# Editing a nanobody against an antibiotic biosynthesis monooxygenase

The target, an antibiotic biosynthesis monooxygenase from the Bacteroidota/Chlorobiota group (possibly one domain of it): MGSPLVRIVRLTLRPDAVDAFREIFEKAAPVIRSSPGCISLELWADARFPNIVTTHSRWENAEALEHYRSSPFFRQTWARTKTLFAAPPFAASHVVAG

The starting nanobody: QVQLQESGGGLVQAGGSLRLSCAASGNISNLFTMGWYRQAPGKERELVASIFLTGFPDYADSVKGRFTISRDNAKNTVYLQMNSLKPEDTAVYYCAALVIYSDDLTGKNAGYIEYWGQGTQVTVSS

In silico complex, binder last:
């Protein structure tokens, strides 16, 4: 039994790739939400710059996140998503502390 | 159910070429990607190449520049053109399809299923 894990991924997309990313996310999100141990998934857009987006997801534990991230679904979705970047992504995992 | 029919394997000299094909049939309306994995004796199965329904390819680093994946949407068929073959490419090559699904009646259940072909042997002699 692990503590709930919060995964934050911030992406800087090329400005011309925002619609392509939204199409990827719309198809992928139901699959991600149904992954064993996924509690929630949201997509956030930066308040000023629509090409800067963040995914916020919650997982029952680190093992559930790692199982998803090692899946063929994740690998293939990420490979396409990487083609849309203008800068390297930032990603971090957190435990709830308060 | 998805059925995958592979063809095109065989024996070839180093530096030569082969073209694999894989036709998908059955309930294919929700195909997400198709592609190939390979497994050499004593090694784990590894991704070689995959391609989205929309045409975006992904390749393993070891085959970039030598292999090309393409698709014919009318035939629901993907092809792997393998050029400049090396003895290290010797393996059983498996066609794979990844299908996404959701329960559209409730809108709740989603996931993916992998379907596999039977495999075709590629042998590259030096």
């Amino acid at each position: 039994m692990g503590s709930p894990l919060v995964r934050i991924v911030r992406l800087t997309l090329r400005p011309d790739a925002v619609d392509a990313f939204r199409e990827i996310f719309e198809k992928a999100a139901p699959v991600i939400r149904s992954s064993p141990g996924c509690i929630s998934l949201e997509l956030w857009a930066d308040a000023r710059f629509p090409n800067i987006v963040t995914t916020h997801s919650r997982w029952e534990n680190a093992e559930a996140l790692e199982h998803y991230r090692s899946s063929p679904f994740f690998r293939q979705t990420w490979a396409r998503t990487k083609t849309l970047f203008a800068a390297p992504p930032f990603a971090a995992s957190h435990v709830v502390a308060g | 159910q998805v059925q995958l029919q592979e063809s095109g394997g065989g024996l070839v000299q180093a530096g030569g070429s082969l073209r694999l094909s894989c036709a998908a049939s059955g309930n294919i309306s929700n195909l997400f990607t198709m592609g190939w994995y390979r497994q050499a004796p004593g090694k784990e199965r590894e991704l070689v190449a995959s391609i989205f329904l929309t045409g975006f390819p992904d390749y393993a680093d070891s085959v970039k520049g030598r292999f090309t994946i393409s698709r014919d949407n009318a035939k629901n068929t993907v092809y792997l053109q393998m050029n400049s073959l090396k003895p290290e490419d010797t393996a059983v090559y498996y066609c794979a399809a990844l299908v996404i699904y959701s329960d559209d009646l409730t809108g709740k259940n989603a996931g993916y299923i992998e379907y596999w072909g039977q495999g075709t042997q590629v042998t590259v002699s030096s």

The site is mostly helical and draws on two target stretches, Lys27 to Ser34 and Ser71 to Thr83. The nanobody meets it with its three variable loops (CDR1, CDR2 and CDR3) and part of its framework. Numbering is sequential along each chain and follows no antibody scheme.

Structures and outcomes alike are computed, with each effect coming from a comparison of modelled interfaces rather than from measurement. Every step edits the nanobody and is judged against the running best, initially the starting design.

## Step 1

Problem: What does p.Gly111Ser do in CDR3?

Solution: It is predicted to be deleterious. Gly111 only grazes the target's Val31, and with serine the model cannot place the nanobody confidently. Glycine may matter for its small size or backbone freedom, so it stays.

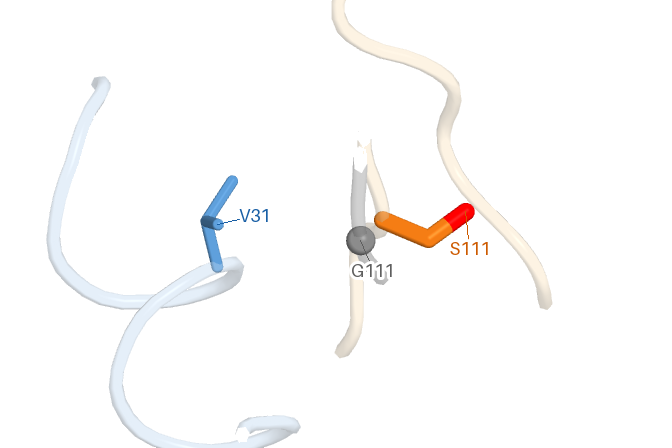
p.Gly111Ser near target Val31, with the old residue gray, the new one orange and the target blue. The close-ups each come from a single predicted structure, whose polar contacts are dashed; the text counts only contacts that most of the models share.

## Step 2

Problem: How does p.Phe32Ile fare in CDR1?

Solution: The modelled interface deteriorates sharply. Phe32 rests against the target's Phe73, whereas the isoleucine variant has no reliable pose. Hydrophobicity without a flat ring seems insufficient, and the edit is dropped.

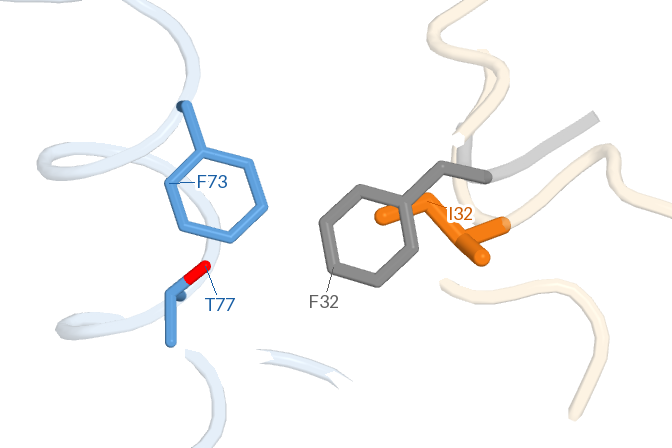
p.Phe32Ile with target Phe73 and Thr77.

## Step 3

Problem: What follows from placing a ring in CDR3 with p.Gly111Tyr?

Solution: The nanobody is less likely to bind, by the model. Glycine's light touch on the target's Val31 gives way to an uncertain pose. Since small serine also sets the design back, any side chain may be awkward here. Gly111 remains.

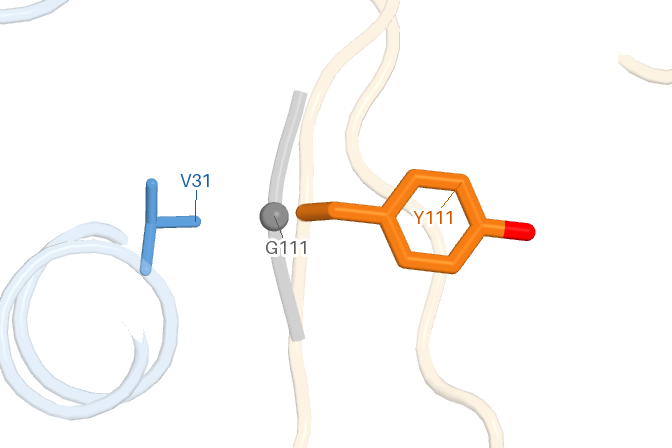
p.Gly111Tyr with target Val31.

## Step 4

Problem: How does the small, polar side chain of p.Phe32Thr compare?

Solution: It is predicted to be strongly deleterious and is discarded. No trustworthy pose emerges, probably because threonine cannot cover the target's Phe73 as the original ring does.

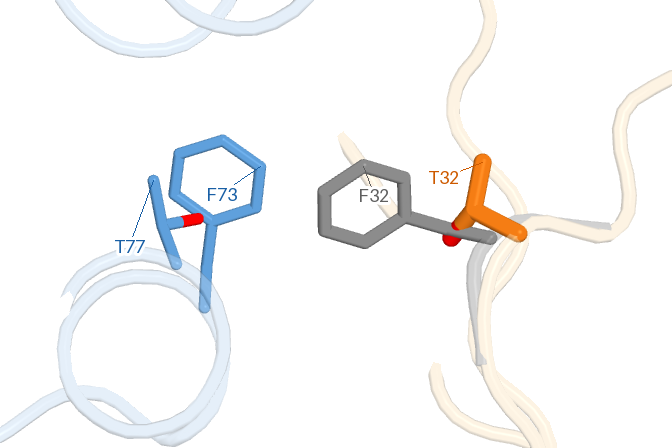
p.Phe32Thr overlaid on the earlier pose, with target Phe73 and Thr77.

## Step 5

Problem: What is the effect of p.Phe52Asn in CDR2?

Solution: Binding is far less likely, by the model. Phe52 lies against the target's Gln76 and Arg80, and asparagine leaves the docking unresolved. Those long polar side chains have flat ends and carbon stems that plausibly suit a ring better than a short amide. Phe52 stays.

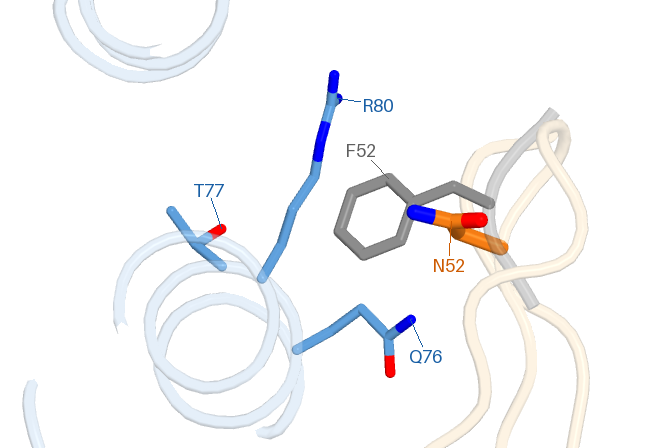
p.Phe52Asn with target Gln76, Thr77 and Arg80.

## Step 6

Problem: What happens when p.Ala110Met lengthens a CDR3 side chain?

Solution: The modelled interface deteriorates badly. Ala110 touches the target's Pro30 while its backbone hydrogen-bonds to the target's Ser34. Methionine yields no dependable pose, perhaps because its bulk prevents that close approach. Alanine is retained.

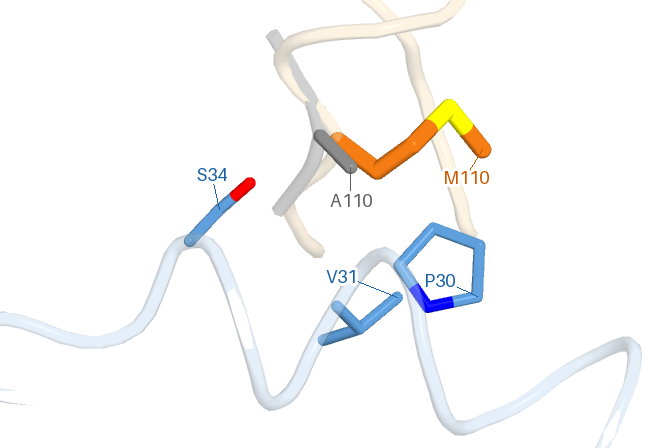
p.Ala110Met with target Pro30, Val31 and Ser34.

## Step 7

Problem: What comes of shortening a CDR3 side chain with p.Leu98Val?

Solution: The edit is predicted to be highly deleterious. Leu98 nestles against the target's Pro72 and Phe73, but the valine variant cannot be positioned with confidence. Valine is shorter and branches nearer the backbone, and either could spoil the fit. Leu98 stays.

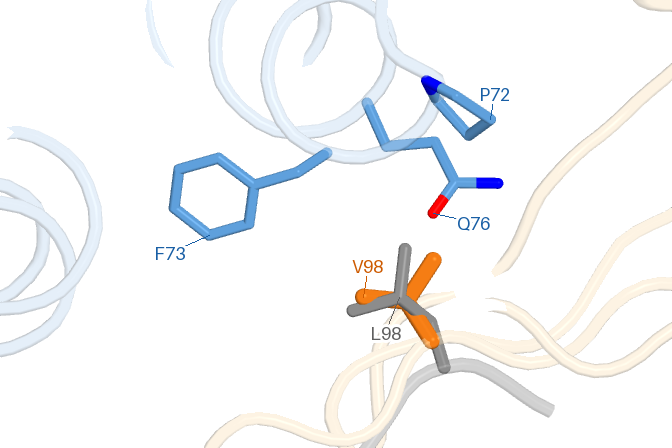
p.Leu98Val with target Pro72, Phe73 and Gln76.

## Step 8

Problem: And p.Leu98Ile, which swaps leucine for its isomer?

Solution: This too is far less likely to bind, by the model, and is set aside. The pose is again uncertain. Isoleucine has leucine's size but valine's early branch, suggesting that shape governs the fit against the target's Pro72 and Phe73.

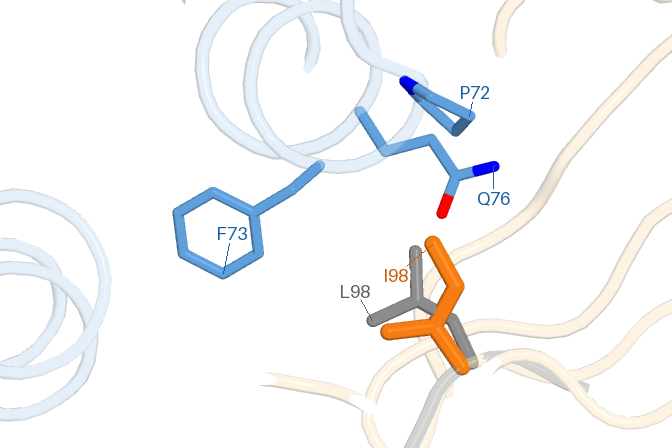
p.Leu98Ile with target Pro72, Phe73 and Gln76.

## Step 9

Problem: What does removing a CDR3 charge with p.Glu114Met do?

Solution: The modelled interface improves, and this becomes the running best. Both side chains lean on the target's Pro72. Proline's nonpolar ring offers a carboxylate no partner, so methionine is probably the more compatible neighbour.

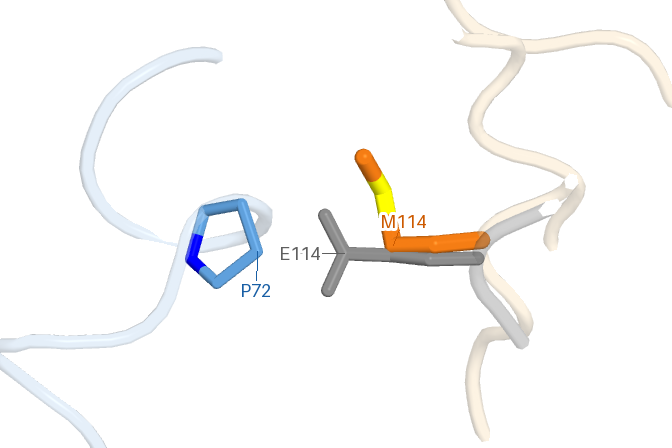
p.Glu114Met with target Pro72.

## Step 10

Problem: How does p.Lys108Arg affect CDR3?

Solution: It is predicted to be neutral. Lys108 has no lasting target contact, and arginine merely brushes the target's Ser34. The charge is unchanged and little is gained, so lysine stays.

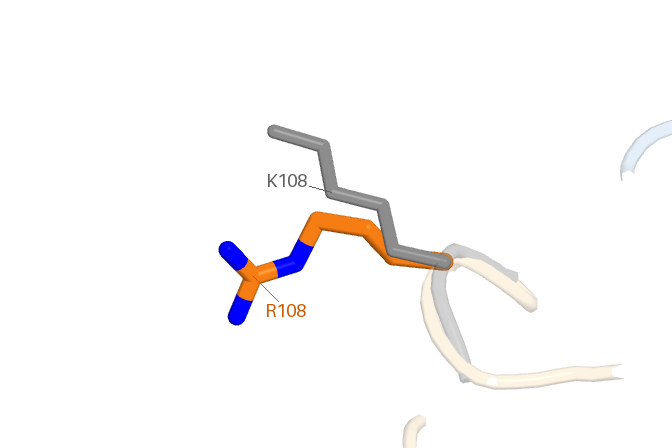
p.Lys108Arg, with no target residue close enough to draw.

## Step 11

Problem: What results from p.Asp58Asn/p.Gly111Ala, in CDR2 and CDR3?

Solution: The modelled interface deteriorates severely, and neither edit is kept. Asp58 forms a salt bridge with the target's Arg75 and touches its Ala79, while Gly111 skims its Val31. The variant has no convincing pose. Asparagine removes the bridge's negative charge and alanine adds a side chain at a sensitive position, so either could be responsible.

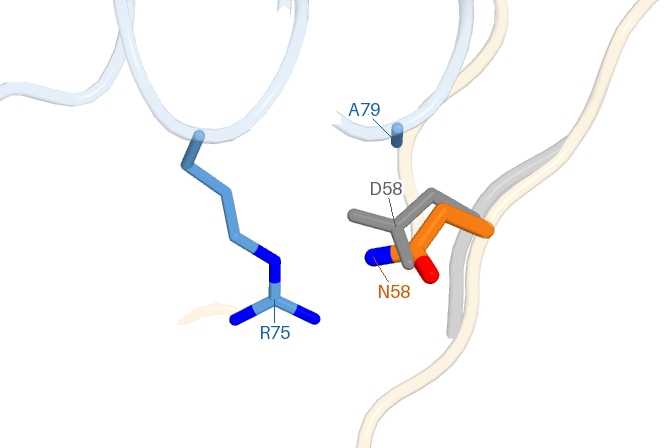
p.Asp58Asn overlaid on the earlier pose, with target Arg75 and Ala79.

## Step 12

Problem: What does the added hydroxyl of p.Phe32Tyr do?

Solution: It is predicted to be beneficial, and Tyr32 joins Met114 in the running best. The ring still rests on the target's Phe73, and a hydrogen bond to the target's Thr77 appears. Gaining a polar partner without giving up the aromatic contact likely explains the improvement.

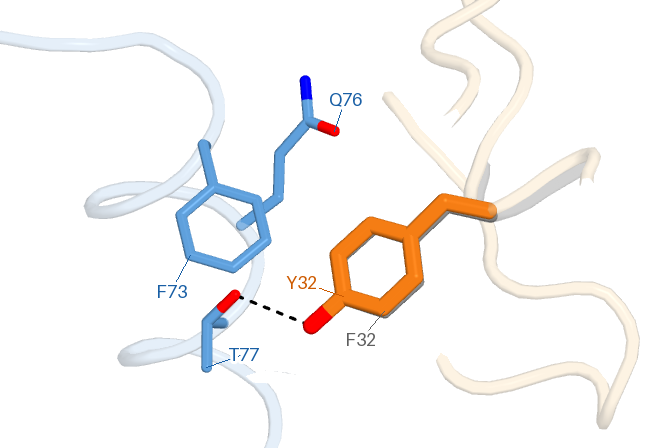
p.Phe32Tyr with target Phe73, Gln76 and Thr77.

## Step 13

Problem: How does the pair p.Tyr32Arg/p.Gly111Phe fare?

Solution: The nanobody is much less likely to bind, by the model, and both edits are dropped. Tyr32 engages the target's Phe73 and Thr77, and Gly111 lightly touches its Val31 and Ser34, but the variant's placement is unreliable. Losing one ring and crowding in another are both plausible causes that this step cannot separate.

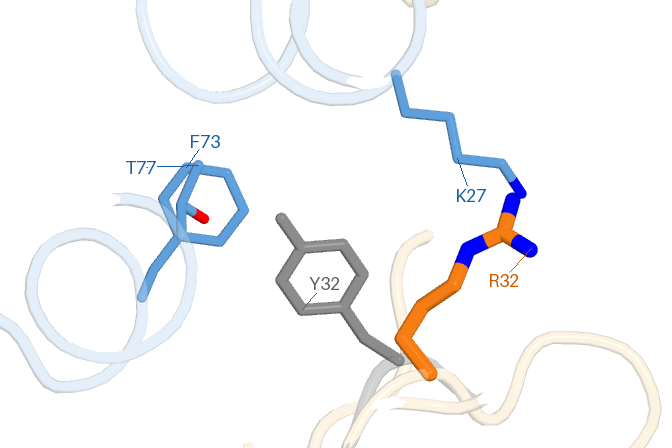
p.Tyr32Arg overlaid on the earlier pose, with target Lys27, Phe73 and Thr77.

## Step 14

Problem: What changes with p.Ile100Leu in CDR3?

Solution: The modelled interface is about as good as before. Ile100 contacts the target's Val31 and Phe73, while leucine keeps only Phe73. This position appears less particular about branching than position 98. With no gain, Ile100 remains.

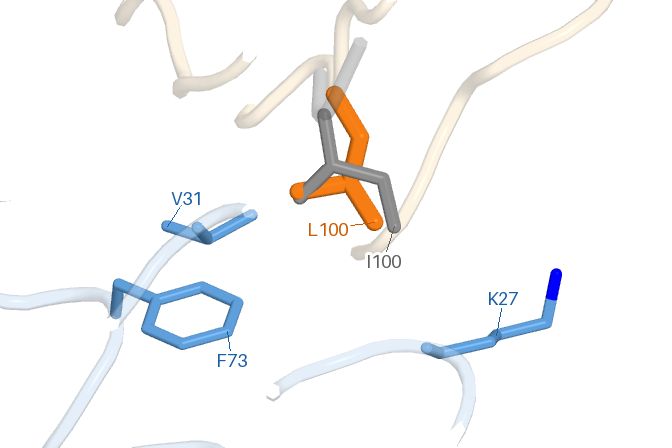
p.Ile100Leu with target Lys27, Val31 and Phe73.

## Step 15

Problem: How does a branched side chain fare in p.Ala110Leu?

Solution: It is predicted to be strongly deleterious and is not kept. As with methionine, no firm pose replaces alanine's contacts with the target's Pro30 and Ser34. Both results suggest there is little room here.

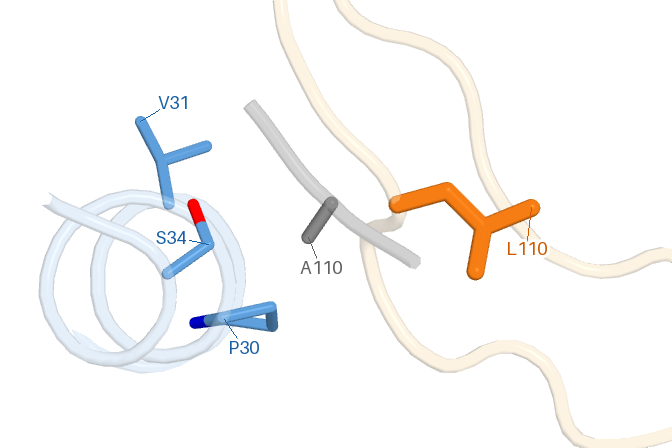
p.Ala110Leu overlaid on the earlier pose, with target Pro30, Val31 and Ser34.

## Step 16

Problem: What does trimming CDR2 and CDR3 with p.Thr54Ala/p.Asp103Gly do?

Solution: The design is more likely to bind, by the model, and both edits enter the running best. Thr54 barely reaches the target's Arg80, and Ala54, Asp103 and Gly103 make no persistent target contact. Elsewhere, the nanobody's Tyr37 loses a hydrogen bond to the target's Gln76, and its Tyr112 loses contact with the target's Ser71. The contacts do not explain the gain, and neither edit can be credited alone.

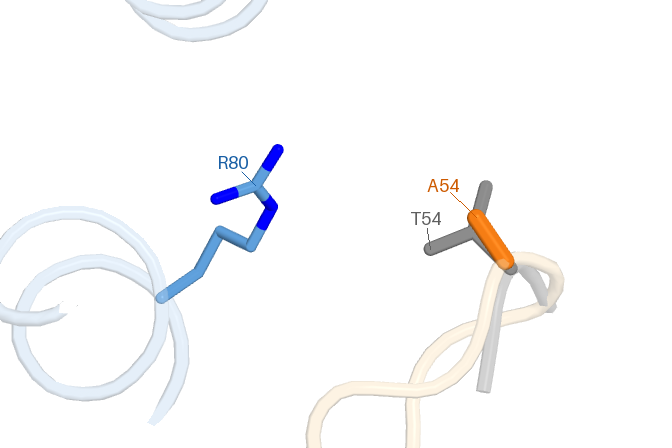
p.Thr54Ala with target Arg80.

## Step 17

Problem: What is the effect of a positive charge introduced by p.Tyr32Lys?

Solution: The modelled interface deteriorates greatly, leaving no credible pose. Lysine can donate hydrogen bonds but has no ring for the target's Phe73, a lack shared by every unfavorable replacement here. Tyr32 stays.

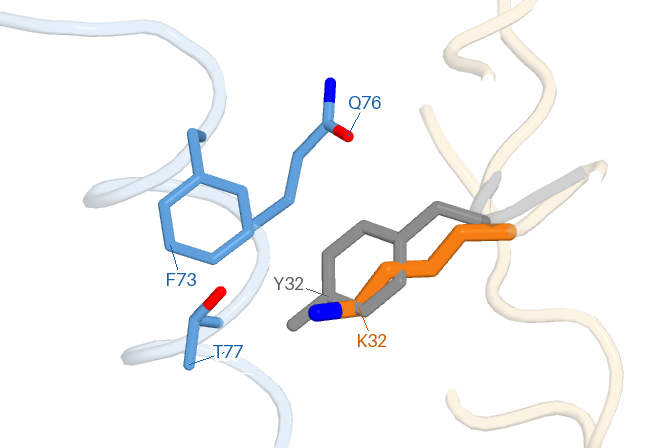
p.Tyr32Lys overlaid on the earlier pose, with target Phe73, Gln76 and Thr77.

## Step 18

Problem: What does p.Asn109Gly do in CDR3?

Solution: It is predicted to be neutral. Neither residue holds a steady contact with the target, so the side chain probably contributes little. Asn109 is left in place.

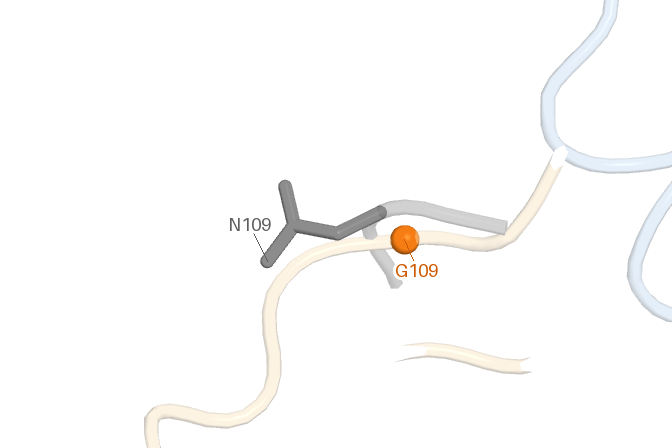
p.Asn109Gly, with no target residue near enough to show.

## Step 19

Problem: What follows from p.Ile100Gln/p.Ser102Ala in CDR3?

Solution: Binding is far less likely, by the model, and the pair is discarded. Ile100 sits against the target's Val31 and Phe73, Ser102 has no stable contact, and the variant's pose is uncertain. Polar glutamine on a hydrophobic patch is the likelier cause, though neither edit is tested alone.

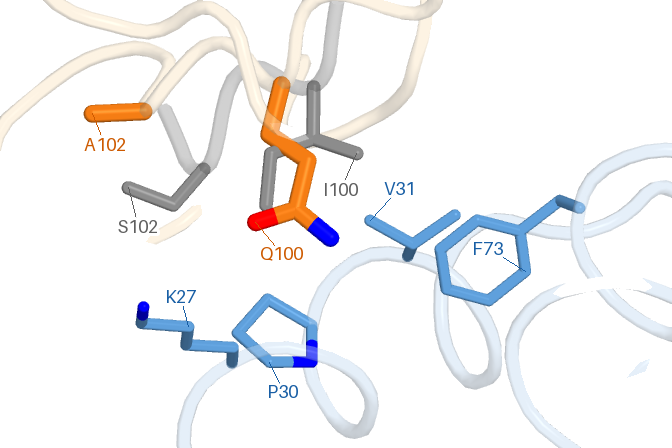
p.Ile100Gln/p.Ser102Ala overlaid on the earlier pose, with target Lys27, Pro30, Val31 and Phe73.

## The resulting design

The overall best carries p.Phe32Tyr/p.Thr54Ala/p.Asp103Gly/p.Glu114Met. Its modelled interface is confident and far better than that of the start.

Its sequence: QVQLQESGGGLVQAGGSLRLSCAASGNISNLYTMGWYRQAPGKERELVASIFLAGFPDYADSVKGRFTISRDNAKNTVYLQMNSLKPEDTAVYYCAALVIYSGDLTGKNAGYIMYWGQGTQVTVSS

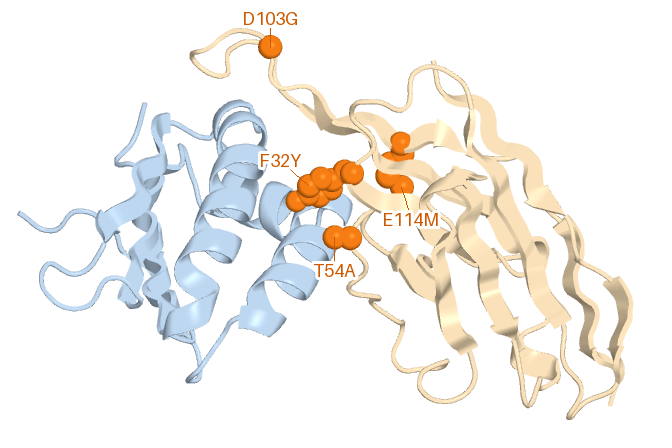
The whole final complex, with the target pale blue, the nanobody pale orange and the changed side chains as orange spheres.

## What this target wants from a binder

The predictions favor nonpolar cover for the target's Pro72 and Phe73, supplied by the nanobody's Tyr32, Leu98, Ile100, Tyr112 and Met114. Position 32 calls for a ring, preferably tyrosine, which also hydrogen-bonds to the target's Thr77. Position 98 prefers leucine, 100 accepts isoleucine or leucine, and 114 does better with methionine than glutamate.

Further along that target helix, the predictions favor the nanobody's aromatic Phe52 against Gln76 and Arg80. The model also pairs the nanobody's Asp58 with the target's Arg75, Thr33 with Gln76 and Phe56 with Arg80, although none of these is tested individually.

Near the target's Pro30, Val31 and Ser34, small residues are favored: alanine at nanobody position 110 and glycine at 111, with the backbones of Gly107 and Ala110 hydrogen-bonding to Ser34. The predictions argue against bulk at 110, side chains at 111, early branching at 98, and giving up the rings at 32 and 52.